# Side-chain replacements in a minibinder against LpxC/FabZ

The target was the bacterial bifunctional enzyme LpxC/FabZ.

Target sequence, possibly a single domain: MVDKIIDLSDRHVVGIKNITFNEPCFTGHFPDNPIFPGVLQLEALAQTGGVLVLNNQGGPEKKFDTYFLKIDNARFKQKVMPGDTMIMKMELTSPIRRGICEMKGTAYVGNKIVCEADLMAQIVPRENREVK

Starting minibinder sequence: GYKELARRMAELAKKYGVRQPMKFFIAIIGFLYNNYKDDPEMMYVNLRVGFELAFRDAKERGMFKSEEDEKEFYEEAIEALEEFMEEERKHH

The predicted pose of the binder on its target:
């Protein structure tokens, strides 16, 4: 869950996620020393990249489902813990074609890289839903 | 190894009609395994949380045909993960 987008262009996006003790992942898994799981760091990067896709693919009115296809060159370099603020940067590494996007993702806490990965996803437009 | 876990998860996803929500988790099983192969406890946490995210997505989308299917899927998937981790701990 990305808290805020703080930069956006045609080729990149930067988002923020504050890691708190309220994250559901801390229930029952890390009673004494909570660590934000790497899988959730990747999810946050992917969600951040979704904003860039919307900006590129038809403007803010369109809705898409994003399906992760592939990850390469991925590393978790430092632990992420409650109290940390993650800064996620996602950059296109090639033009988006036929709903396939390729991005380089980097997540930071302070001045340190905590997670990086090359991500490929399929973007599928979906029908607008009626909202109550 | 992890390729067998990925195949079993894909089979379950097909059987219960939840392939789309499971795609992300299945695609990253190998990455999680390789990044945590020297830390089975962190490997388990990441695989388990990754599965739980996919399960919640499928449930919120209303993709299970019944509460019984939902429960059977969950139990079978957890069993597959636990069996995989049991084998990994033996070789570690």

All structures and effects on binding were predicted by computer, and none was measured.

1. Honestly, the binder mutant combining Lys23 to Ser and Asp57 to Arg looked like a large improvement in predicted binding. On helix 2, Lys23 had only grazed target Phe68, whereas Ser23 hydrogen-bonded to its backbone and rested against target Tyr67. On helix 3, Asp57 had lacked a steady partner, while Arg57 formed a salt bridge with target Glu43. Either replacement could have helped, and both entered the baseline, the best design so far.

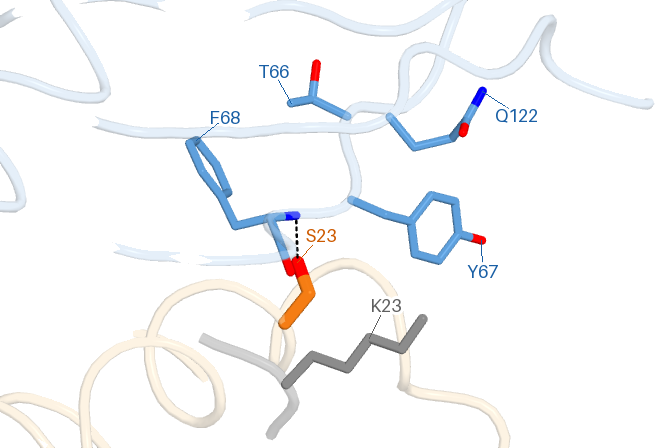
Lys23 to Ser near target Thr66, Tyr67 and Phe68, with the old side chain gray, the new one orange and target residues blue. In every panel, a dashed line is a polar contact in that particular model; a bond that most other predictions lack is treated as absent in the text.

2. Per the model, binding after Asn46 to Asp moved downward from the baseline. Both side chains hydrogen-bonded from helix 3 to the backbone of target Gly38 and Val39, so lost bonds did not explain the drop. Burying a negative charge there may have been costly. Asn46 stayed.

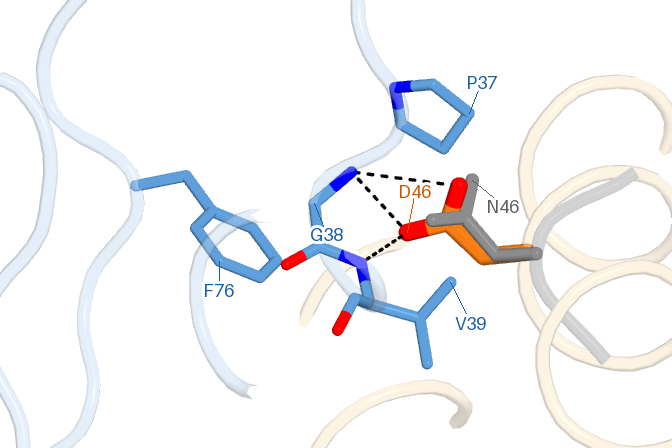
Asn46 to Asp beside target Pro37, Gly38 and Val39.

3. Phe24 to Val with Met42 to Arg was likely a large setback, by prediction. Phe24 on helix 2 had nestled among target Leu42, Glu43, Ala46 and Phe68, and Met42 on helix 3 had touched target Phe30. The mutant could not be placed reliably on the target, so a loss of hydrophobic packing was only an inference. Neither replacement was kept.

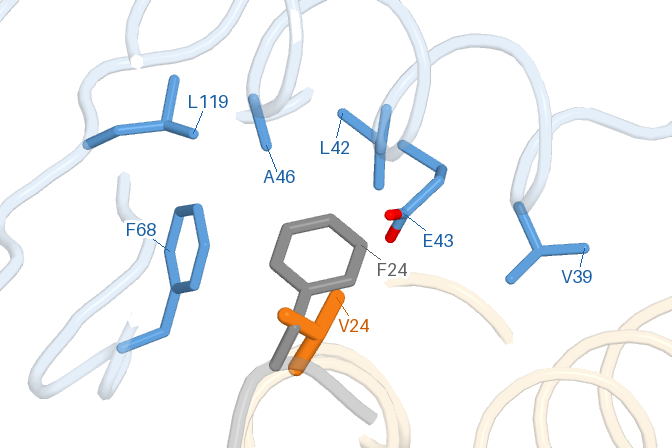
Phe24 to Val among target Leu42, Glu43, Ala46 and Phe68.

4. The Phe31 to Val mutant looked like a large step forward in modelled binding. The smaller helix 2 residue kept target Ile71, Ala74 and Phe76 as neighbors but gave up Leu42 and Arg75. Meanwhile, binder Phe24 and Ala27 reached target Ile71, and binder Asn35 gained a hydrogen bond to the backbone of target Ala74. Removing the ring perhaps let the helix settle more snugly. Val31 joined the baseline.

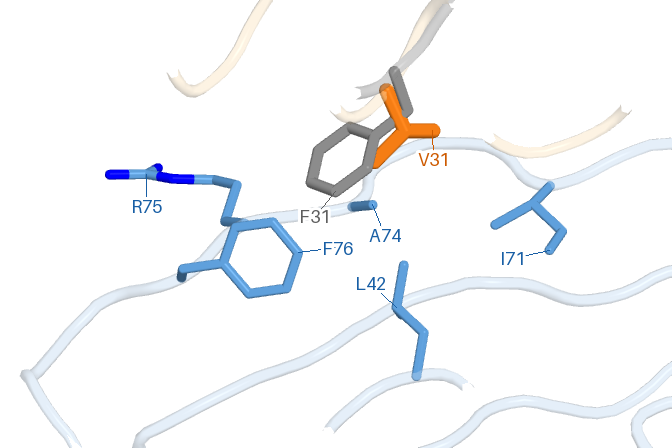
Phe31 to Val facing target Ile71, Ala74 and Phe76.

5. After Asn35 to Asp and Val49 to Met, computed binding fell below the baseline. On helix 2, Asp35 kept the hydrogen bond to the target backbone at Phe76 but lost the one at Ala74. On helix 3, Met49 added target Cys25 and Pro37 to valine's contacts with Val39 and Leu40. Broader contact thus did not guarantee a gain, though neither replacement could be blamed alone. Both were dropped.

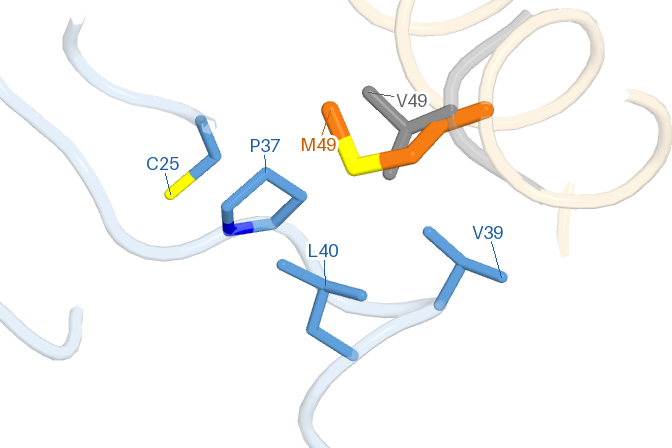
Val49 to Met near target Cys25, Pro37, Val39 and Leu40.

6. Phe24 to Leu with Ile28 to Phe, both on helix 2, was predicted to be a large setback. Leu24 retained target Ala46 and Phe68 but lost Leu42, Glu43 and Ile71. Phe28 merely touched the same target residues as isoleucine: Val39, Leu42 and Ile71. Moving the ring one turn along the helix apparently failed to reproduce its packing, and the baseline stood.

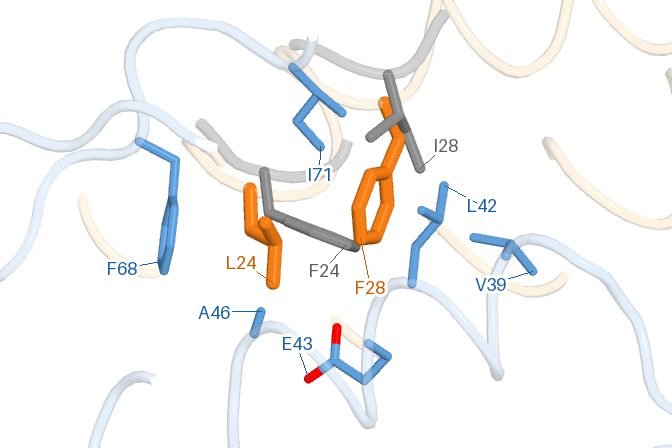
Phe24 to Leu and Ile28 to Phe against target Val39, Leu42, Phe68 and Ile71.

7. Frankly, the mutant pairing Ile28 to Arg with Asn46 to Asp looked like a large step backward in the predictions. Arg28 formed a salt bridge with target Glu43 but lost Leu42, while Asp46 kept its hydrogen bonds to the target backbone. Placing two charges in largely nonpolar surroundings probably cost more than the bridge repaid. Both were discarded.

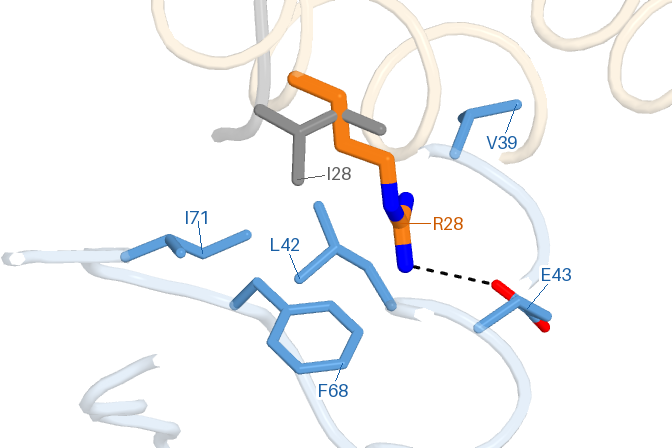
Ile28 to Arg near target Val39, Leu42, Glu43 and Ile71.

8. Per the model, binding after Val45 to Ile moved neither up nor down. Both residues leaned from helix 3 onto target Phe30, and the extra carbon found no new partner. The baseline kept valine.

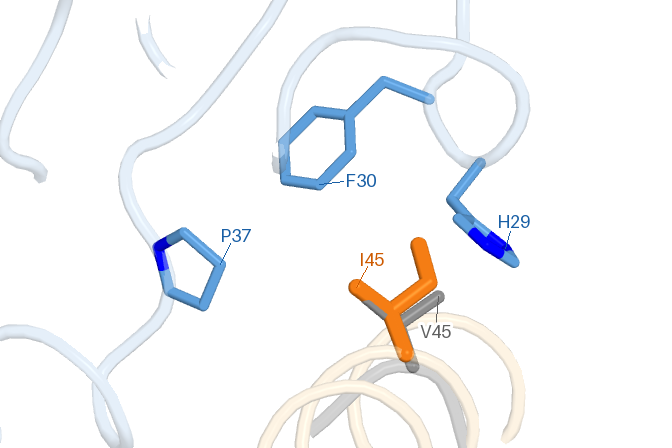
Val45 to Ile beside target His29, Phe30 and Pro37.

9. Phe24 to Trp was likely a setback for predicted binding. The larger ring held on to target Glu43 and Phe68 and reached Val39, but lost Leu42, Ala46 and Ile71. Binder Ala27 also lost target Ile71, suggesting that an aromatic group needed a matching shape to sit well here. Phe24 remained.

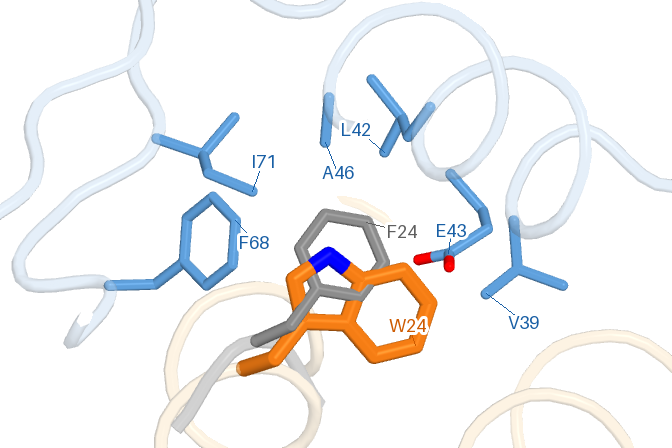
Phe24 to Trp among target Val39, Leu42, Glu43 and Phe68.

10. The Phe24 to Ala mutant looked like a step backward in computed binding. Of the ring's target partners, the lone methyl group reached only Phe68, presumably leaving the hydrophobic site underfilled. Alanine was not carried forward.

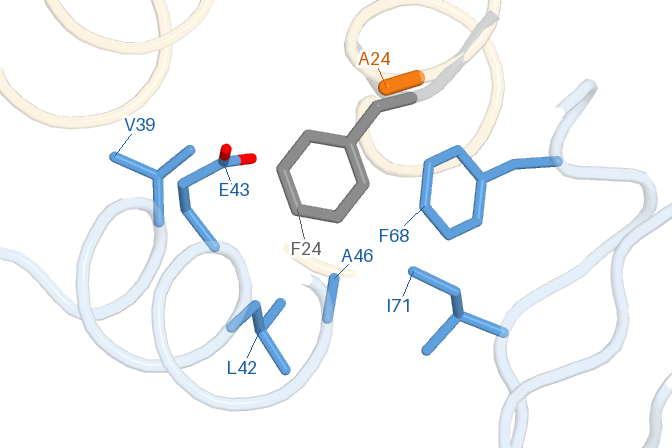
Phe24 to Ala opposite target Leu42, Ala46, Phe68 and Ile71.

11. With Asn35 to Ala, modelled binding stayed about level with the baseline. Alanine still touched target Phe76 but gave up the hydrogen bonds to the backbone of Ala74 and Phe76. Those bonds may have brought little net benefit, since a polar group must shed water to form them. The baseline was unchanged.

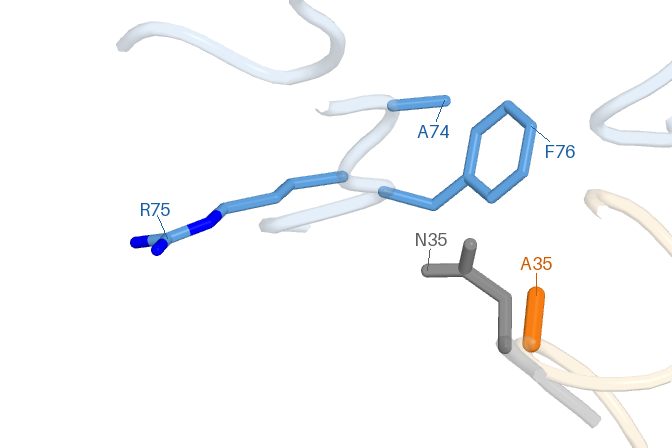
Asn35 to Ala beside target Ala74, Arg75 and Phe76.

12. Asn35 to Ile with Asn46 to Trp was, by prediction, a large setback. Both asparagines had hydrogen-bonded to the target backbone, and the mutant yielded no trustworthy bound arrangement. Tryptophan may have been too bulky beside target Gly38 and Val39, but its effect could not be separated from that of isoleucine. Both asparagines stayed.

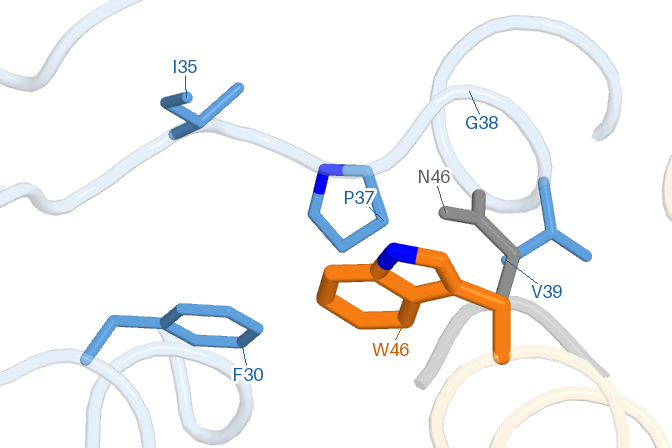
Asn46 to Trp near target Pro37, Gly38 and Val39.

13. Honestly, the Arg19 to Leu mutant looked like a wash in the predictions. Charged or hydrophobic, this helix 2 residue only brushed target Tyr67, which probably left its chemistry little influence. Arg19 was retained.

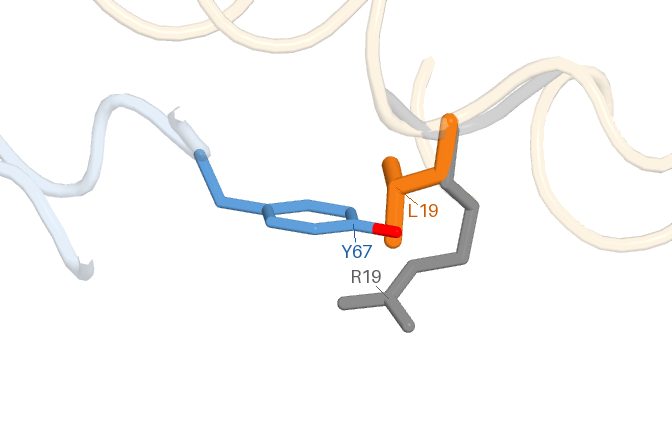
Arg19 to Leu near target Tyr67.

14. Per the model, binding after Gln20 to Thr and Tyr36 to Glu, both on helix 2, held roughly steady. Thr20 kept target Asp65 but lost Tyr67 and the hydrogen bond to the Thr66 backbone. Glu36 gave up tyrosine's contacts with target Gly38 and Phe76. A new salt bridge between binder Arg61 and target Asp65 may have compensated. Neither replacement was adopted.

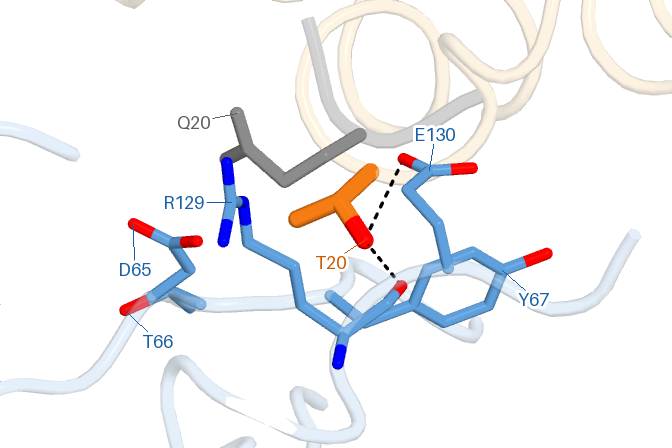
Gln20 to Thr alongside target Asp65, Thr66 and Tyr67.

15. Arg19 to Glu with Gln20 to Asn was likely a wash for computed binding. Position 19 still only skimmed target Tyr67 despite its reversed charge. The shorter Asn20 preserved the hydrogen bond to target Thr66 without glutamine's packing against Asp65 and Tyr67. This edge of the interface seemed tolerant, and the baseline stood.

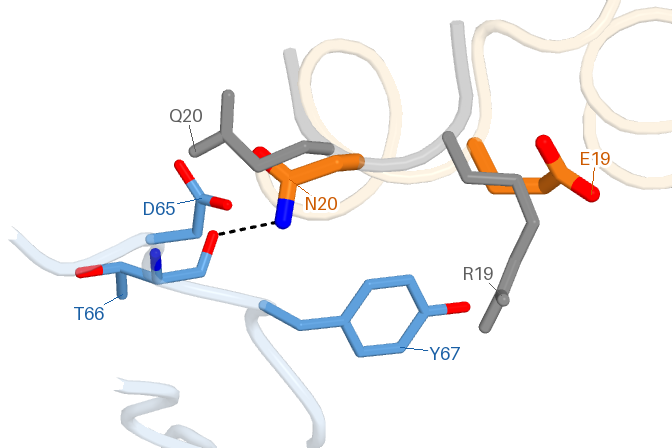
Arg19 to Glu and Gln20 to Asn near target Asp65, Thr66 and Tyr67.

16. The Arg57 to Asn mutant looked like a wash in modelled binding. The salt bridge to target Glu43 disappeared, while binder Arg61 gained one with target Asp65. This hinted that Ser23 had mattered more in the first mutant, although the new bridge could have masked a loss. Arg57 stayed.

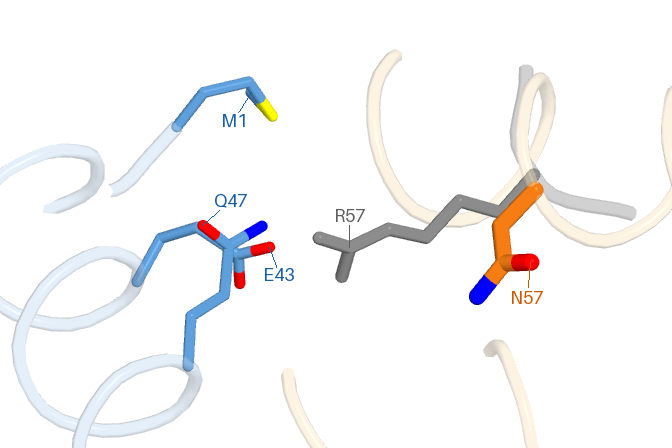
Arg57 to Asn near target Glu43 and Gln47.

17. After Val45 to Tyr, predicted binding moved upward from the baseline. Valine had touched only target Phe30. Tyrosine also lay against target Cys25, His29 and Pro37, and hydrogen-bonded to the target backbone at Cys25 and Ile35. Its long ring and hydroxyl tip apparently suited a site that valine and isoleucine could not span. Tyr45 entered the baseline.

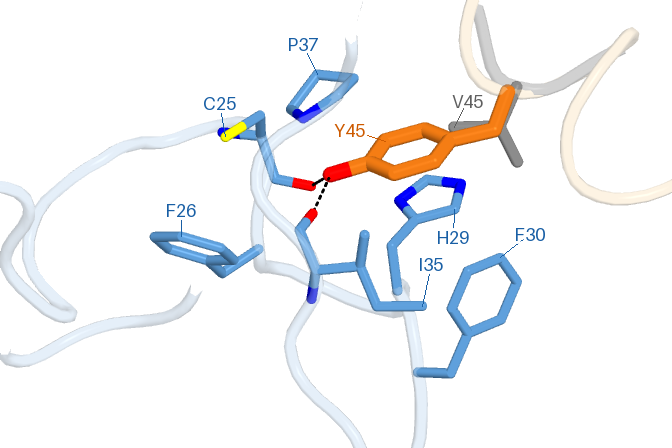
Val45 to Tyr among target Cys25, His29, Phe30, Ile35 and Pro37.

18. Asn35 to Phe was likely a setback, according to the model. The ring touched target Phe76 but lost asparagine's hydrogen bonds, and binder Leu32 and Tyr36 no longer reached Phe76. Because alanine had shed the same bonds without evident cost, crowding was the more plausible cause. Asn35 was kept.

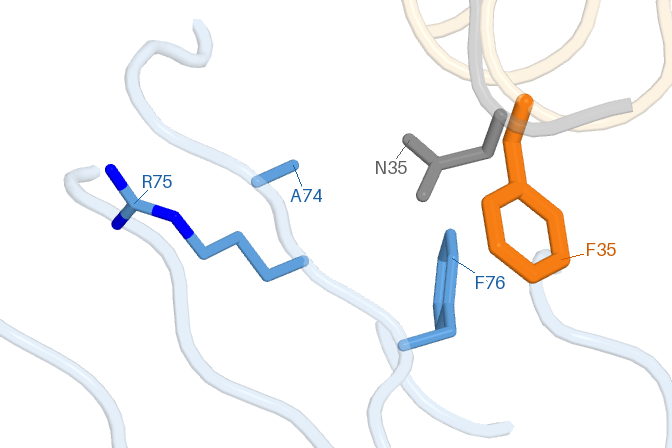
Asn35 to Phe beside target Ala74, Arg75 and Phe76.

The best design overall was mutant 17, carrying Lys23 to Ser, Phe31 to Val, Val45 to Tyr and Asp57 to Arg. Its interface was modelled with confidence, and its predicted binding was far better than that of the starting design.

Final sequence: GYKELARRMAELAKKYGVRQPMSFFIAIIGVLYNNYKDDPEMMYYNLRVGFELAFRRAKERGMFKSEEDEKEFYEEAIEALEEFMEEERKHH

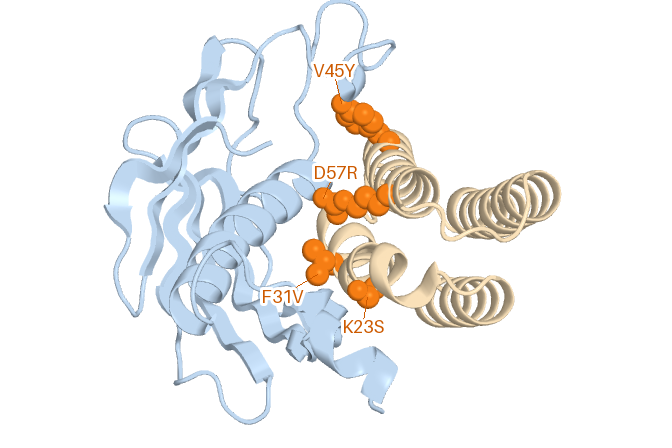
The whole final complex, with the target pale blue, the binder pale orange and side chains that differ from the start as orange spheres.

The predictions favored a binder whose helices 2 and 3 combined well-fitted hydrophobic side chains with hydrogen bonds to the target backbone. On helix 2, that meant phenylalanine at 24 against target Leu42 and Phe68, and a compact valine at 31 against target Ile71, Ala74 and Phe76. Small, polar Ser23 and nonpolar Ile28 also seemed suitable, though neither position was varied alone. On helix 3, the preferences were tyrosine at 45, reaching the target backbone at Cys25 and Ile35, and neutral asparagine at 46, facing target Gly38 and Val39.

Binder positions 19, 20, 36 and 57 appeared more forgiving, and 35 accepted asparagine or alanine. The predictions argued against shrinking or enlarging Phe24, placing a bulky ring at 31 or 35, and introducing charge at 46 or, less certainly, at 28.